User: My target is an Actinomycetota 1-acyl-sn-glycerol-3-phosphate acyltransferase, possibly just one domain.

Target sequence: MMAGTRRQWLGREHLGRPGDGMVIAANHISWIDPILIAHFMNDTGRPPRFLAKDALFEAPVLGSIMSGADQIPVHRGSADAAQAVASAVEAVEAGEAVVVYPEGTLSRDPQMWPMSGKTGAARIALTADAPVIPLAHWGGHRIMRPYKKELRMFPPKPVAVIAGGPVDLADLRALDLTVPVLEEATTRIMDAITELEAELRNETPPPDRWDYRAERRVPVVRGLAAHEEMSRRASEEGPGASSESQS

Starting nanobody: QVQLQESGGGLVQAGSSLRLACAATGSIYSVKKMGWYRQAPGKQRGMVAIINSRGRTNYADSVKGRFTISRDNAKNTVYLQMNSLKPEDTATYYCHAIALVDLGGSLDVESYWGQGTQVTVSS

In silico complex, binder last:
Amino acid sequence: MMAGTRRQWLGREHLGRPGDGMVIAANHISWIDPILIAHFMNDTGRPPRFLAKDALFEAPVLGSIMSGADQIPVHRGSADAAQAVASAVEAVEAGEAVVVYPEGTLSRDPQMWPMSGKTGAARIALTADAPVIPLAHWGGHRIMRPYKKELRMFPPKPVAVIAGGPVDLADLRALDLTVPVLEEATTRIMDAITELEAELRNETPPPDRWDYRAERRVPVVRGLAAHEEMSRRASEEGPGASSESQS
Amino acid sequence: QVQLQESGGGLVQAGSSLRLACAATGSIYSVKKMGWYRQAPGKQRGMVAIINSRGRTNYADSVKGRFTISRDNAKNTVYLQMNSLKPEDTATYYCHAIALVDLGGSLDVESYWGQGTQVTVSS
């Protein structure tokens, strides 16, 4: 993979030292992204830990390229997701840098901006009391298009990766792990990733964020109070809303 | 399944000390974070002190220098040493824990609250 790239690596000082457990939260625009991140981290002396899917090992080229990085097993289903979070927490507490793609899949935004994130990265970081380092990359899709299994290594293609400073979660770390807390943390994580991607693209990001299920960009909810209000409305609109809610 | 048992509250004069304890029991794989929160009448519950599994602590500004949190990982127990107590420290103190628990063959992150213990500081 390195032979097909022109590289720009920024912000590696934010990756700390071996033994500094952290969550690295990255955008996801190409299935070759784990290889780019592993290369980016090469000079830090610690391999990344990825939340792997079985499909990543079925690609003939990707499987051999990933040989130097440990993987945290991920299985389908809600029980599998809970186990992946628990395993990631243990890895972070052991001092590893765990890479998470909060979007959960390759971006479906037609212009490849980050989508609304899932709460797994926030849950790992808040449970392990660990920093979240946002990471963005751009250019990997030119090597391997989203949703295609084709390598385009020639001519060498421009690729950039940037890590940012820790996402500010200090106020949320003092709170219980409620859905609104996790969603606000996730919004901050995705905001940080989006700003880094915008820097690499030299473009202004859209004010809205693509939602995988809605298949369109939707307004971004920001602030714990706003997330608490959204949570309250959702419970009132559920089938036969509970008469004992909010006691 | 998991229970938090608090002890050590009571009525004391201003300037006195108290020591709270909270033990986590039940089907616990590991306790990640424990802490103390307090709620005075008419106010929202707020963080007093928290300690993670690595011993890193965080305190509310109002108690820094007066309160000390510690934990005994072997007993899954957290302690709050409260010195130089003031009437404004009067509140119900709740133990809180975030833990990995085994739920039928898979680990999950769960949080738990104690029943609360009253601390009353008279002038």

How does the nanobody sit?

Model: None of these binders has been made or assayed; structures and binding effects alike are predictions. Numbering runs sequentially along each chain.

The binder's CDR3 lies along the target helix bearing Ala82, Gln83, Ala86 and Glu90, and also reaches target Thr127 and Leu177. Binder Lys32, Ser53 and Arg54 converge on target Glu93, while binder His96, Ser111 and Trp113 hydrogen-bond to target Asp176. Framework Tyr37 and Met47 meet target Ala174.

Each mutant is compared with the template, the best design so far.

User: In CDR3, Leu103 has no steady contact and Asp108 rests on target Ala82. Would p.Leu103Val/p.Asp108Glu be predicted to bind less well than the starting design?

Model: No, it is predicted to bind better, and becomes the template. Val103 makes no lasting contact either, and the longer Glu108 still rests on target Ala82. The contacts don't explain the gain or assign it to either change.

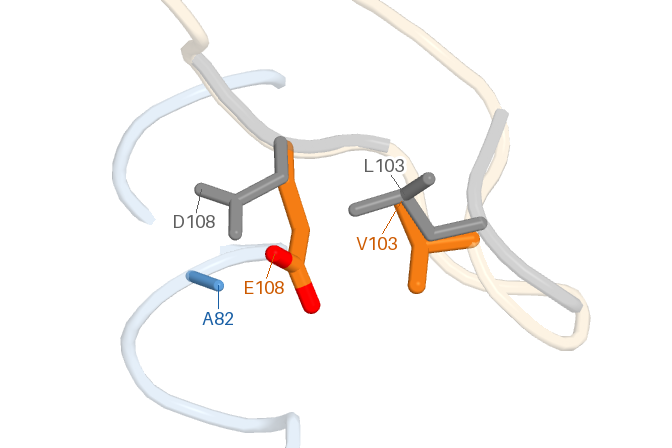
Binder p.Leu103Val/p.Asp108Glu near target Ala82, with old side chains gray, new ones orange and target residues blue. In every panel, a dashed line is a polar contact in that particular model; the description keeps to bonds found in a majority of the models.

User: The backbone of CDR3 Leu107 hydrogen-bonds to target Gln83. Is predicted binding stronger or weaker with p.Leu107Gly?

Model: Much weaker, with no reliable pose. Glycine can make the same backbone bond, but its flexibility may loosen the loop that presents it.

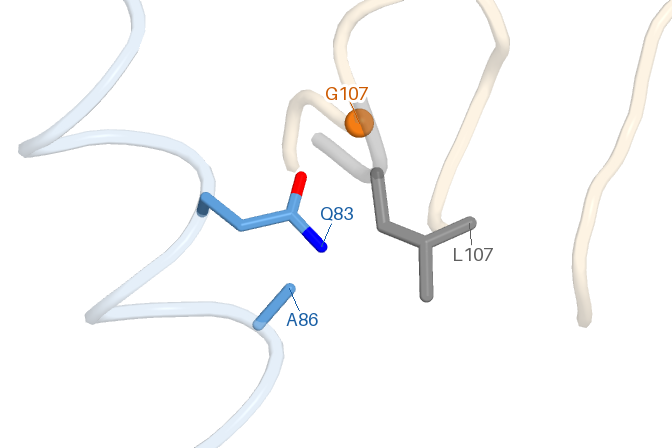
Binder p.Leu107Gly beside target Gln83 and Ala86.

User: CDR3 His96 hydrogen-bonds to target Asp176, and Val109 sits against target Thr127. What happens to modelled binding with p.His96Arg/p.Val109Gln?

Model: It gets far weaker, and the binder's placement becomes uncertain. Arginine complements aspartate in charge but may be too long here, and glutamine puts a polar group where valine packed. Either could be responsible.

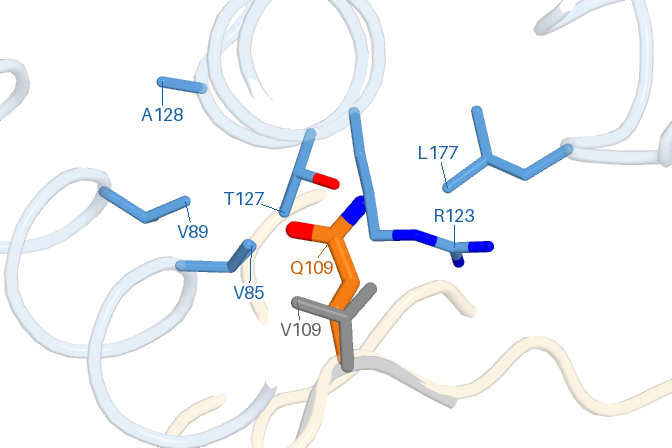
Binder p.Val109Gln, overlaid on the template's pose, near target Val89, Arg123 and Thr127.

User: CDR2 Ser53 hydrogen-bonds to target Glu93, and CDR3 Leu100 lies on target Ala86 and Glu90. After p.Ser53Tyr/p.Leu100Val, how well should it bind?

Model: Probably far less well; no convincing complex emerges. Tyrosine may not fit where a small hydroxyl served, and valine may fall short of the helix.

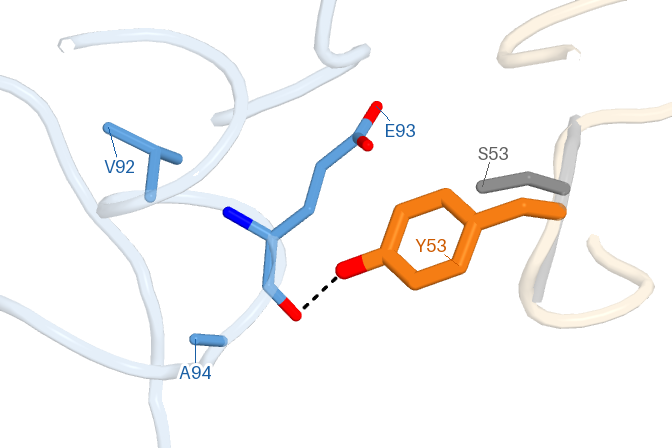
Binder p.Ser53Tyr beside target Val92, Glu93 and Ala94.

User: CDR1 Tyr29 grazes target Glu90, and CDR2 Arg56 brushes target Asp129. Say we engineer in p.Tyr29Leu/p.Arg56Leu. Predicted gain, loss or no real change?

Model: A large loss, leaving no dependable pose. Such light contacts hardly explain it, though removing a positive charge near an aspartate could contribute.

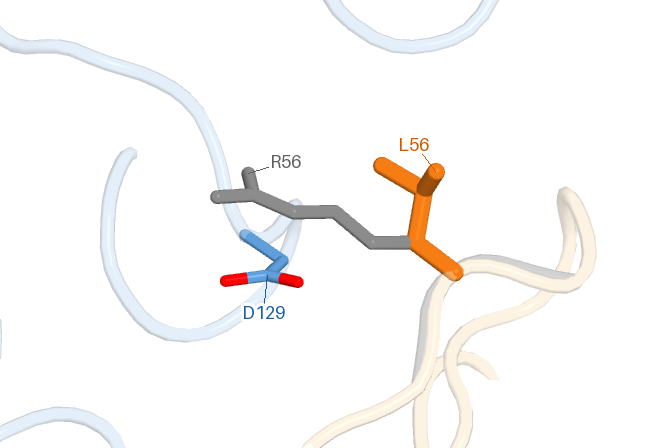
Binder p.Arg56Leu, overlaid on the template's pose, near target Asp129.

User: CDR2 Arg54 forms a salt bridge with target Glu93 and hydrogen-bonds to the backbone of target Ala128 and Asp129. Binder Leu107 has its backbone bond to target Gln83. Does p.Arg54Phe/p.Leu107Asn cost any predicted binding?

Model: Yes, a great deal, and the docking is unresolved. Phenylalanine supplies neither arginine's charge nor its side-chain hydrogen bonds. That is a plausible cause, but Asn107 may share the blame.

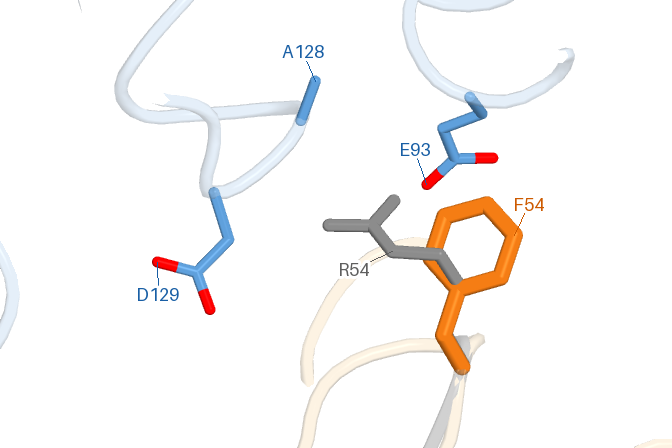
Binder p.Arg54Phe, overlaid on the template's pose, near target Glu93, Ala128 and Asp129.

User: In CDR3, Ile98 nestles against target Thr127 and Leu177, and Glu108 against target Ala82. Would p.Ile98Tyr/p.Glu108Asp be expected to bind less well than the template?

Model: Yes, far less well, with no trustworthy pose. The starting design docks with Asp108, so I suspect tyrosine crowds isoleucine's niche, although the changes aren't separated.

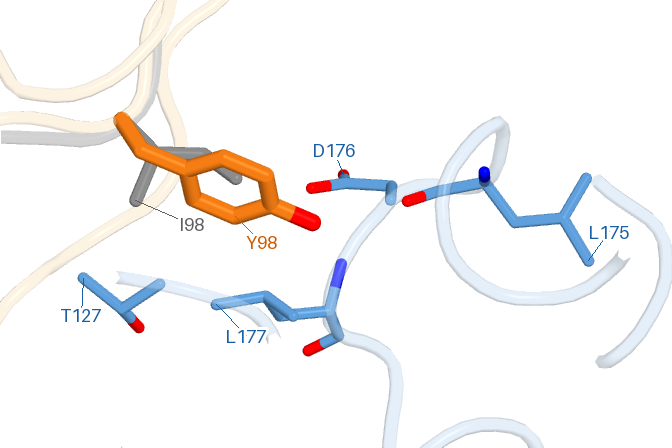
Binder p.Ile98Tyr, overlaid on the template's pose, near target Thr127, Asp176 and Leu177.

User: CDR1 Lys33 hydrogen-bonds to the backbone of target Arg173, as binder Leu107's backbone does to target Gln83. Stronger or weaker in the prediction for p.Lys33Leu/p.Leu107Ile?

Model: Much weaker; the mutant finds no clear position. Leucine's side chain cannot donate lysine's hydrogen bond, and isoleucine's branching near the backbone might reshape CDR3.

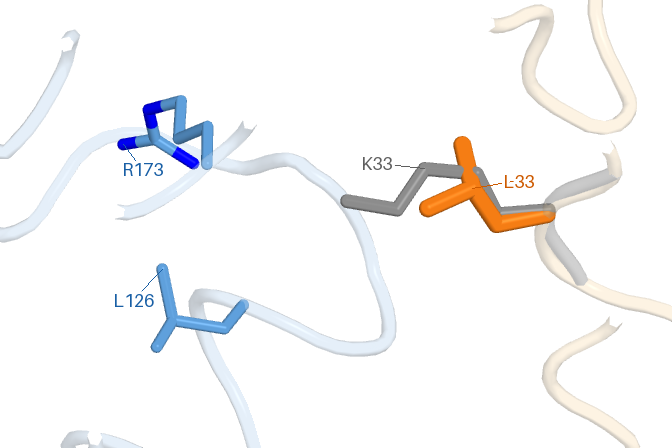
Binder p.Lys33Leu, overlaid on the template's pose, near target Leu126 and Arg173.

User: CDR1 Lys32 lies across target Val89 and Thr127 and forms salt bridges with target Glu90 and Glu93. Neighbouring Lys33 reaches target Arg173's backbone. What does p.Lys32Gly/p.Lys33Tyr do to computed binding?

Model: It falls sharply, and no pose is credible. Glycine gives up both packing and charge, while tyrosine may be poorly shaped to replace lysine's bond.

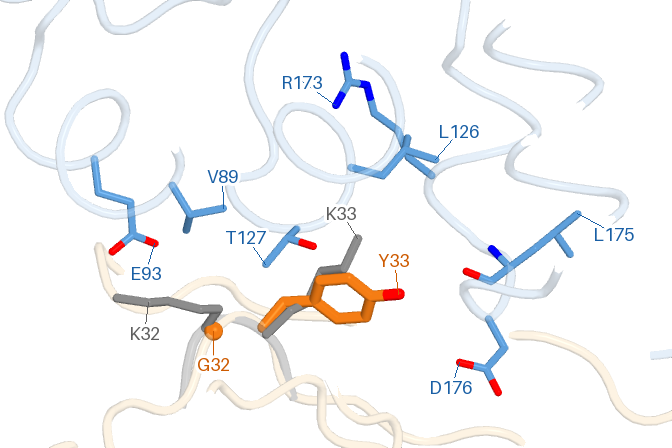
Binder p.Lys32Gly/p.Lys33Tyr, overlaid on the template's pose, near target Val89, Glu93, Thr127 and Arg173.

User: CDR3 Glu108 touches target Ala82, and Val109 touches target Thr127. After p.Glu108Tyr/p.Val109Phe, how well is it expected to bind?

Model: Probably much less well, with the arrangement left in doubt. Adjacent aromatic rings may be too bulky for CDR3 to lie against these helices.

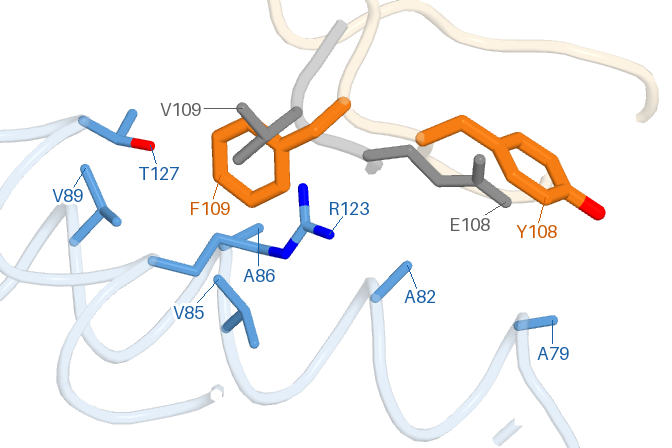
Binder p.Glu108Tyr/p.Val109Phe near target Ala82, Val85, Arg123 and Thr127.

User: CDR3 Asp102 has no lasting contact with the target. Say we introduce p.Asp102Tyr. Gain, loss or no real change in the model?

Model: A gain, making this the template. Tyr102 stays clear of the target too, but binder Tyr29 now packs against target Glu90. The effect may be indirect, through loop shape or less negative charge near an acidic surface.

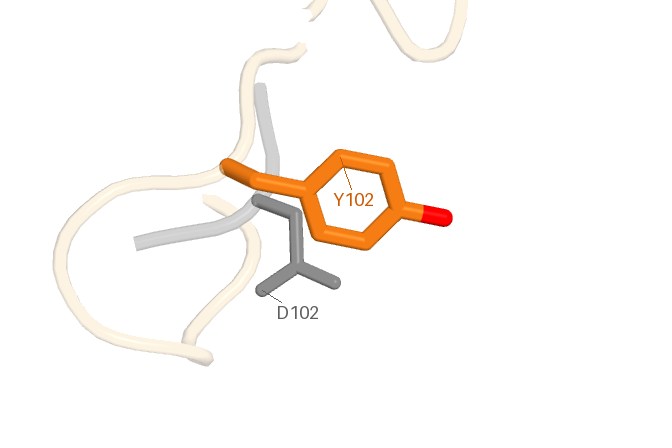
Binder p.Asp102Tyr, with no target residue close enough to draw.

User: CDR1 Lys33 bonds to target Arg173's backbone, and CDR3 Ser106 skims target Ala79. Does p.Lys33Arg/p.Ser106Gly cost us any predicted binding?

Model: No, it gains, and both changes enter the template. Arg33 hydrogen-bonds to the backbone of target Leu175 as well as Arg173. Gly106 just brushes target Gln83, and binder Leu107 stops packing on target Ala86. Arginine's broad guanidinium group suits neighbouring backbone carbonyls, though glycine may also help by letting CDR3 adjust.

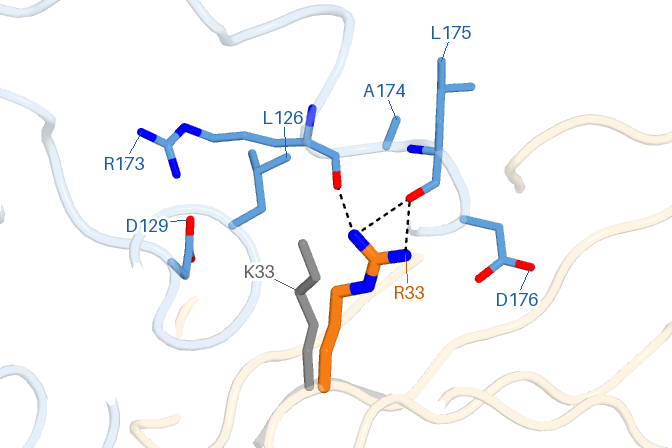
Binder p.Lys33Arg near target Arg173, Ala174 and Leu175.

User: CDR1 Lys32 packs on target Val89 and Thr127 and pairs with target Glu90 and Glu93, while CDR3 Gly106 grazes target Gln83. Would p.Lys32Arg/p.Gly106Ser be predicted to bind less well?

Model: Yes, far less well. Arg32 keeps the packing but loses the salt bridges, and Ser106 has no steady contact. Binder Leu107 returns to target Ala86, but binder Arg54 loses its bonds to target Glu93 and Asp129, and binder Ile98 leaves target Thr127. Earlier templates tolerate Ser106, so the bulkier Arg32 may be upsetting the charged network.

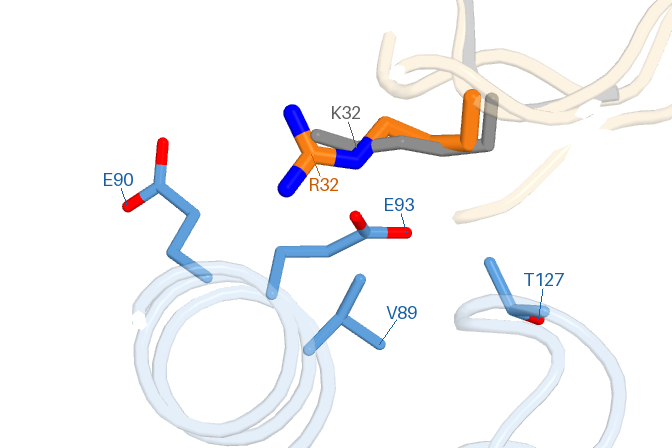
Binder p.Lys32Arg beside target Val89, Glu90, Glu93 and Thr127.

User: CDR1 Ser30 only just reaches target Glu90. Is modelled binding stronger or weaker with p.Ser30Tyr?

Model: Much weaker, without a settled pose. This change stands alone, suggesting that a lightly contacting position can still lack room for a ring.

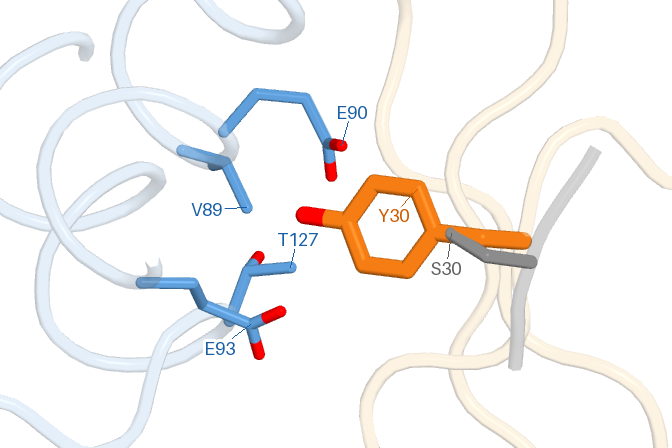
Binder p.Ser30Tyr, overlaid on the template's pose, near target Val89, Glu90 and Glu93.

User: CDR3 Leu100 covers target Ala86, Val89 and Glu90, and Val109 meets target Thr127. What happens to predicted binding with p.Leu100Arg/p.Val109Leu?

Model: It drops steeply, and the binder can't be placed with confidence. Arginine brings charge onto a partly nonpolar patch, and leucine may outgrow valine's space.

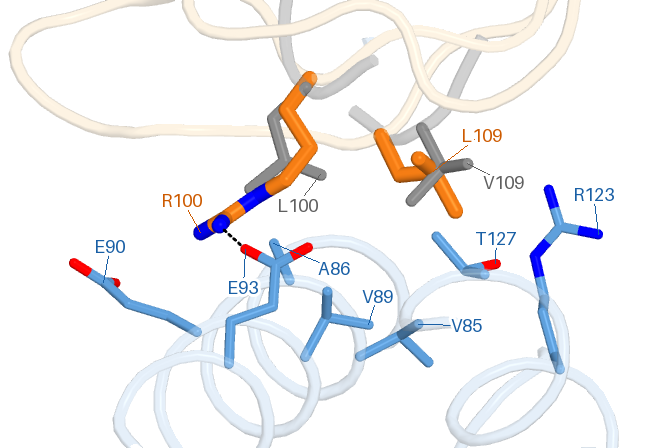
Binder p.Leu100Arg/p.Val109Leu near target Ala86, Val89, Glu90 and Thr127.

User: CDR3 Ile98 packs against target Thr127 and Leu177. After p.Ile98Leu alone, how well should it bind?

Model: Probably less well. Leu98 touches the same residues, so the contacts don't explain the decline. Isoleucine's branching may simply fit better.

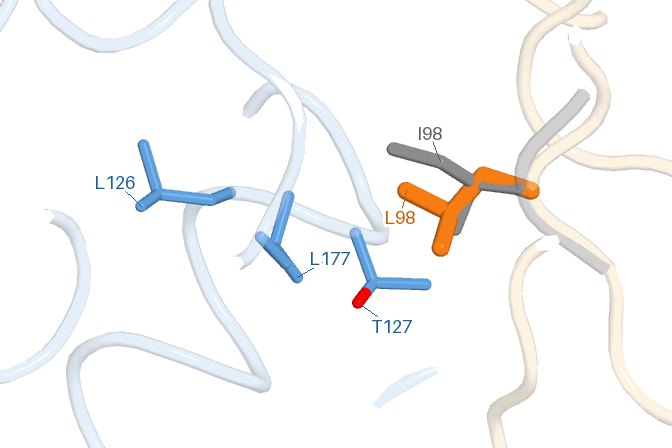
Binder p.Ile98Leu near target Leu126, Thr127 and Leu177.

User: Binder Ile98 has those same partners, and Glu108 rests on target Ala82. Say we make p.Ile98Leu/p.Glu108Ile. Predicted gain, loss or no real change?

Model: A loss. Both new residues keep the old partners. Leu98 is unfavourable by itself, and a nonpolar residue at 108 doesn't rescue it.

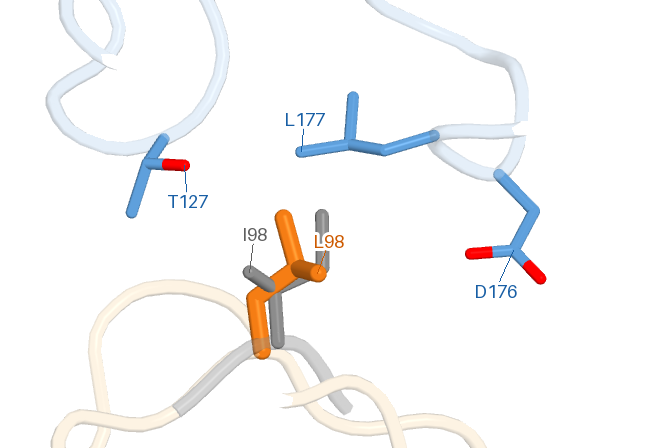
Binder p.Ile98Leu near target Thr127, Asp176 and Leu177.

User: Which design is best overall?

Model: The template carrying p.Lys33Arg/p.Asp102Tyr/p.Leu103Val/p.Ser106Gly/p.Asp108Glu. It is predicted to bind far better than the start, with a confidently modelled interface.

Its sequence: QVQLQESGGGLVQAGSSLRLACAATGSIYSVKRMGWYRQAPGKQRGMVAIINSRGRTNYADSVKGRFTISRDNAKNTVYLQMNSLKPEDTATYYCHAIALVYVGGGLEVESYWGQGTQVTVSS

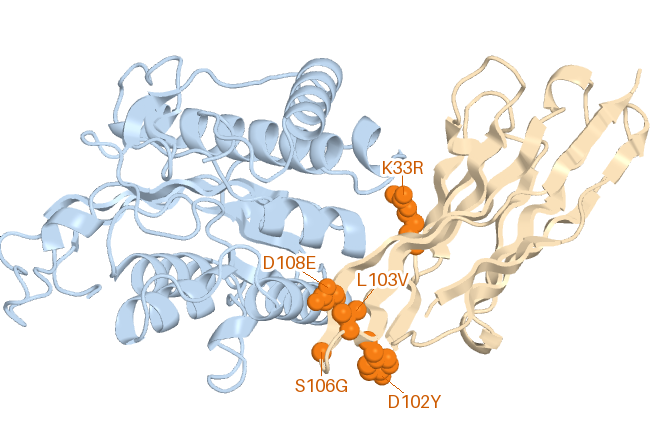
The whole final complex, with the target pale blue, the binder pale orange and side chains that differ from the start as orange spheres.

User: What does this target want from a binder?

Model: The predictions favor positive charges and hydrogen-bond donors facing its acidic residues. Binder Lys32 pairs with target Glu90 and Glu93, binder Ser53 and Arg54 with target Glu93, and binder Asn52 and Arg56 with target Asp129. Binder His96, Ser111 and Trp113 surround target Asp176, while binder Arg33 and Tyr37 bond to the target backbone from Arg173 to Leu175.

They also favor closely fitted aliphatic side chains: binder Ile98 on target Thr127 and Leu177, binder Leu100 on target Ala86 and Val89, and binder Val109 on target Thr127. Outside the direct contacts, binder position 102 prefers tyrosine to aspartate.

Single changes argue against tyrosine at binder position 30, leucine at 98 and glycine at 107. Paired changes, where blame is less certain, argue against removing the positive charges, putting arginine at 32, or enlarging 53, 96, 98, 100 or 109.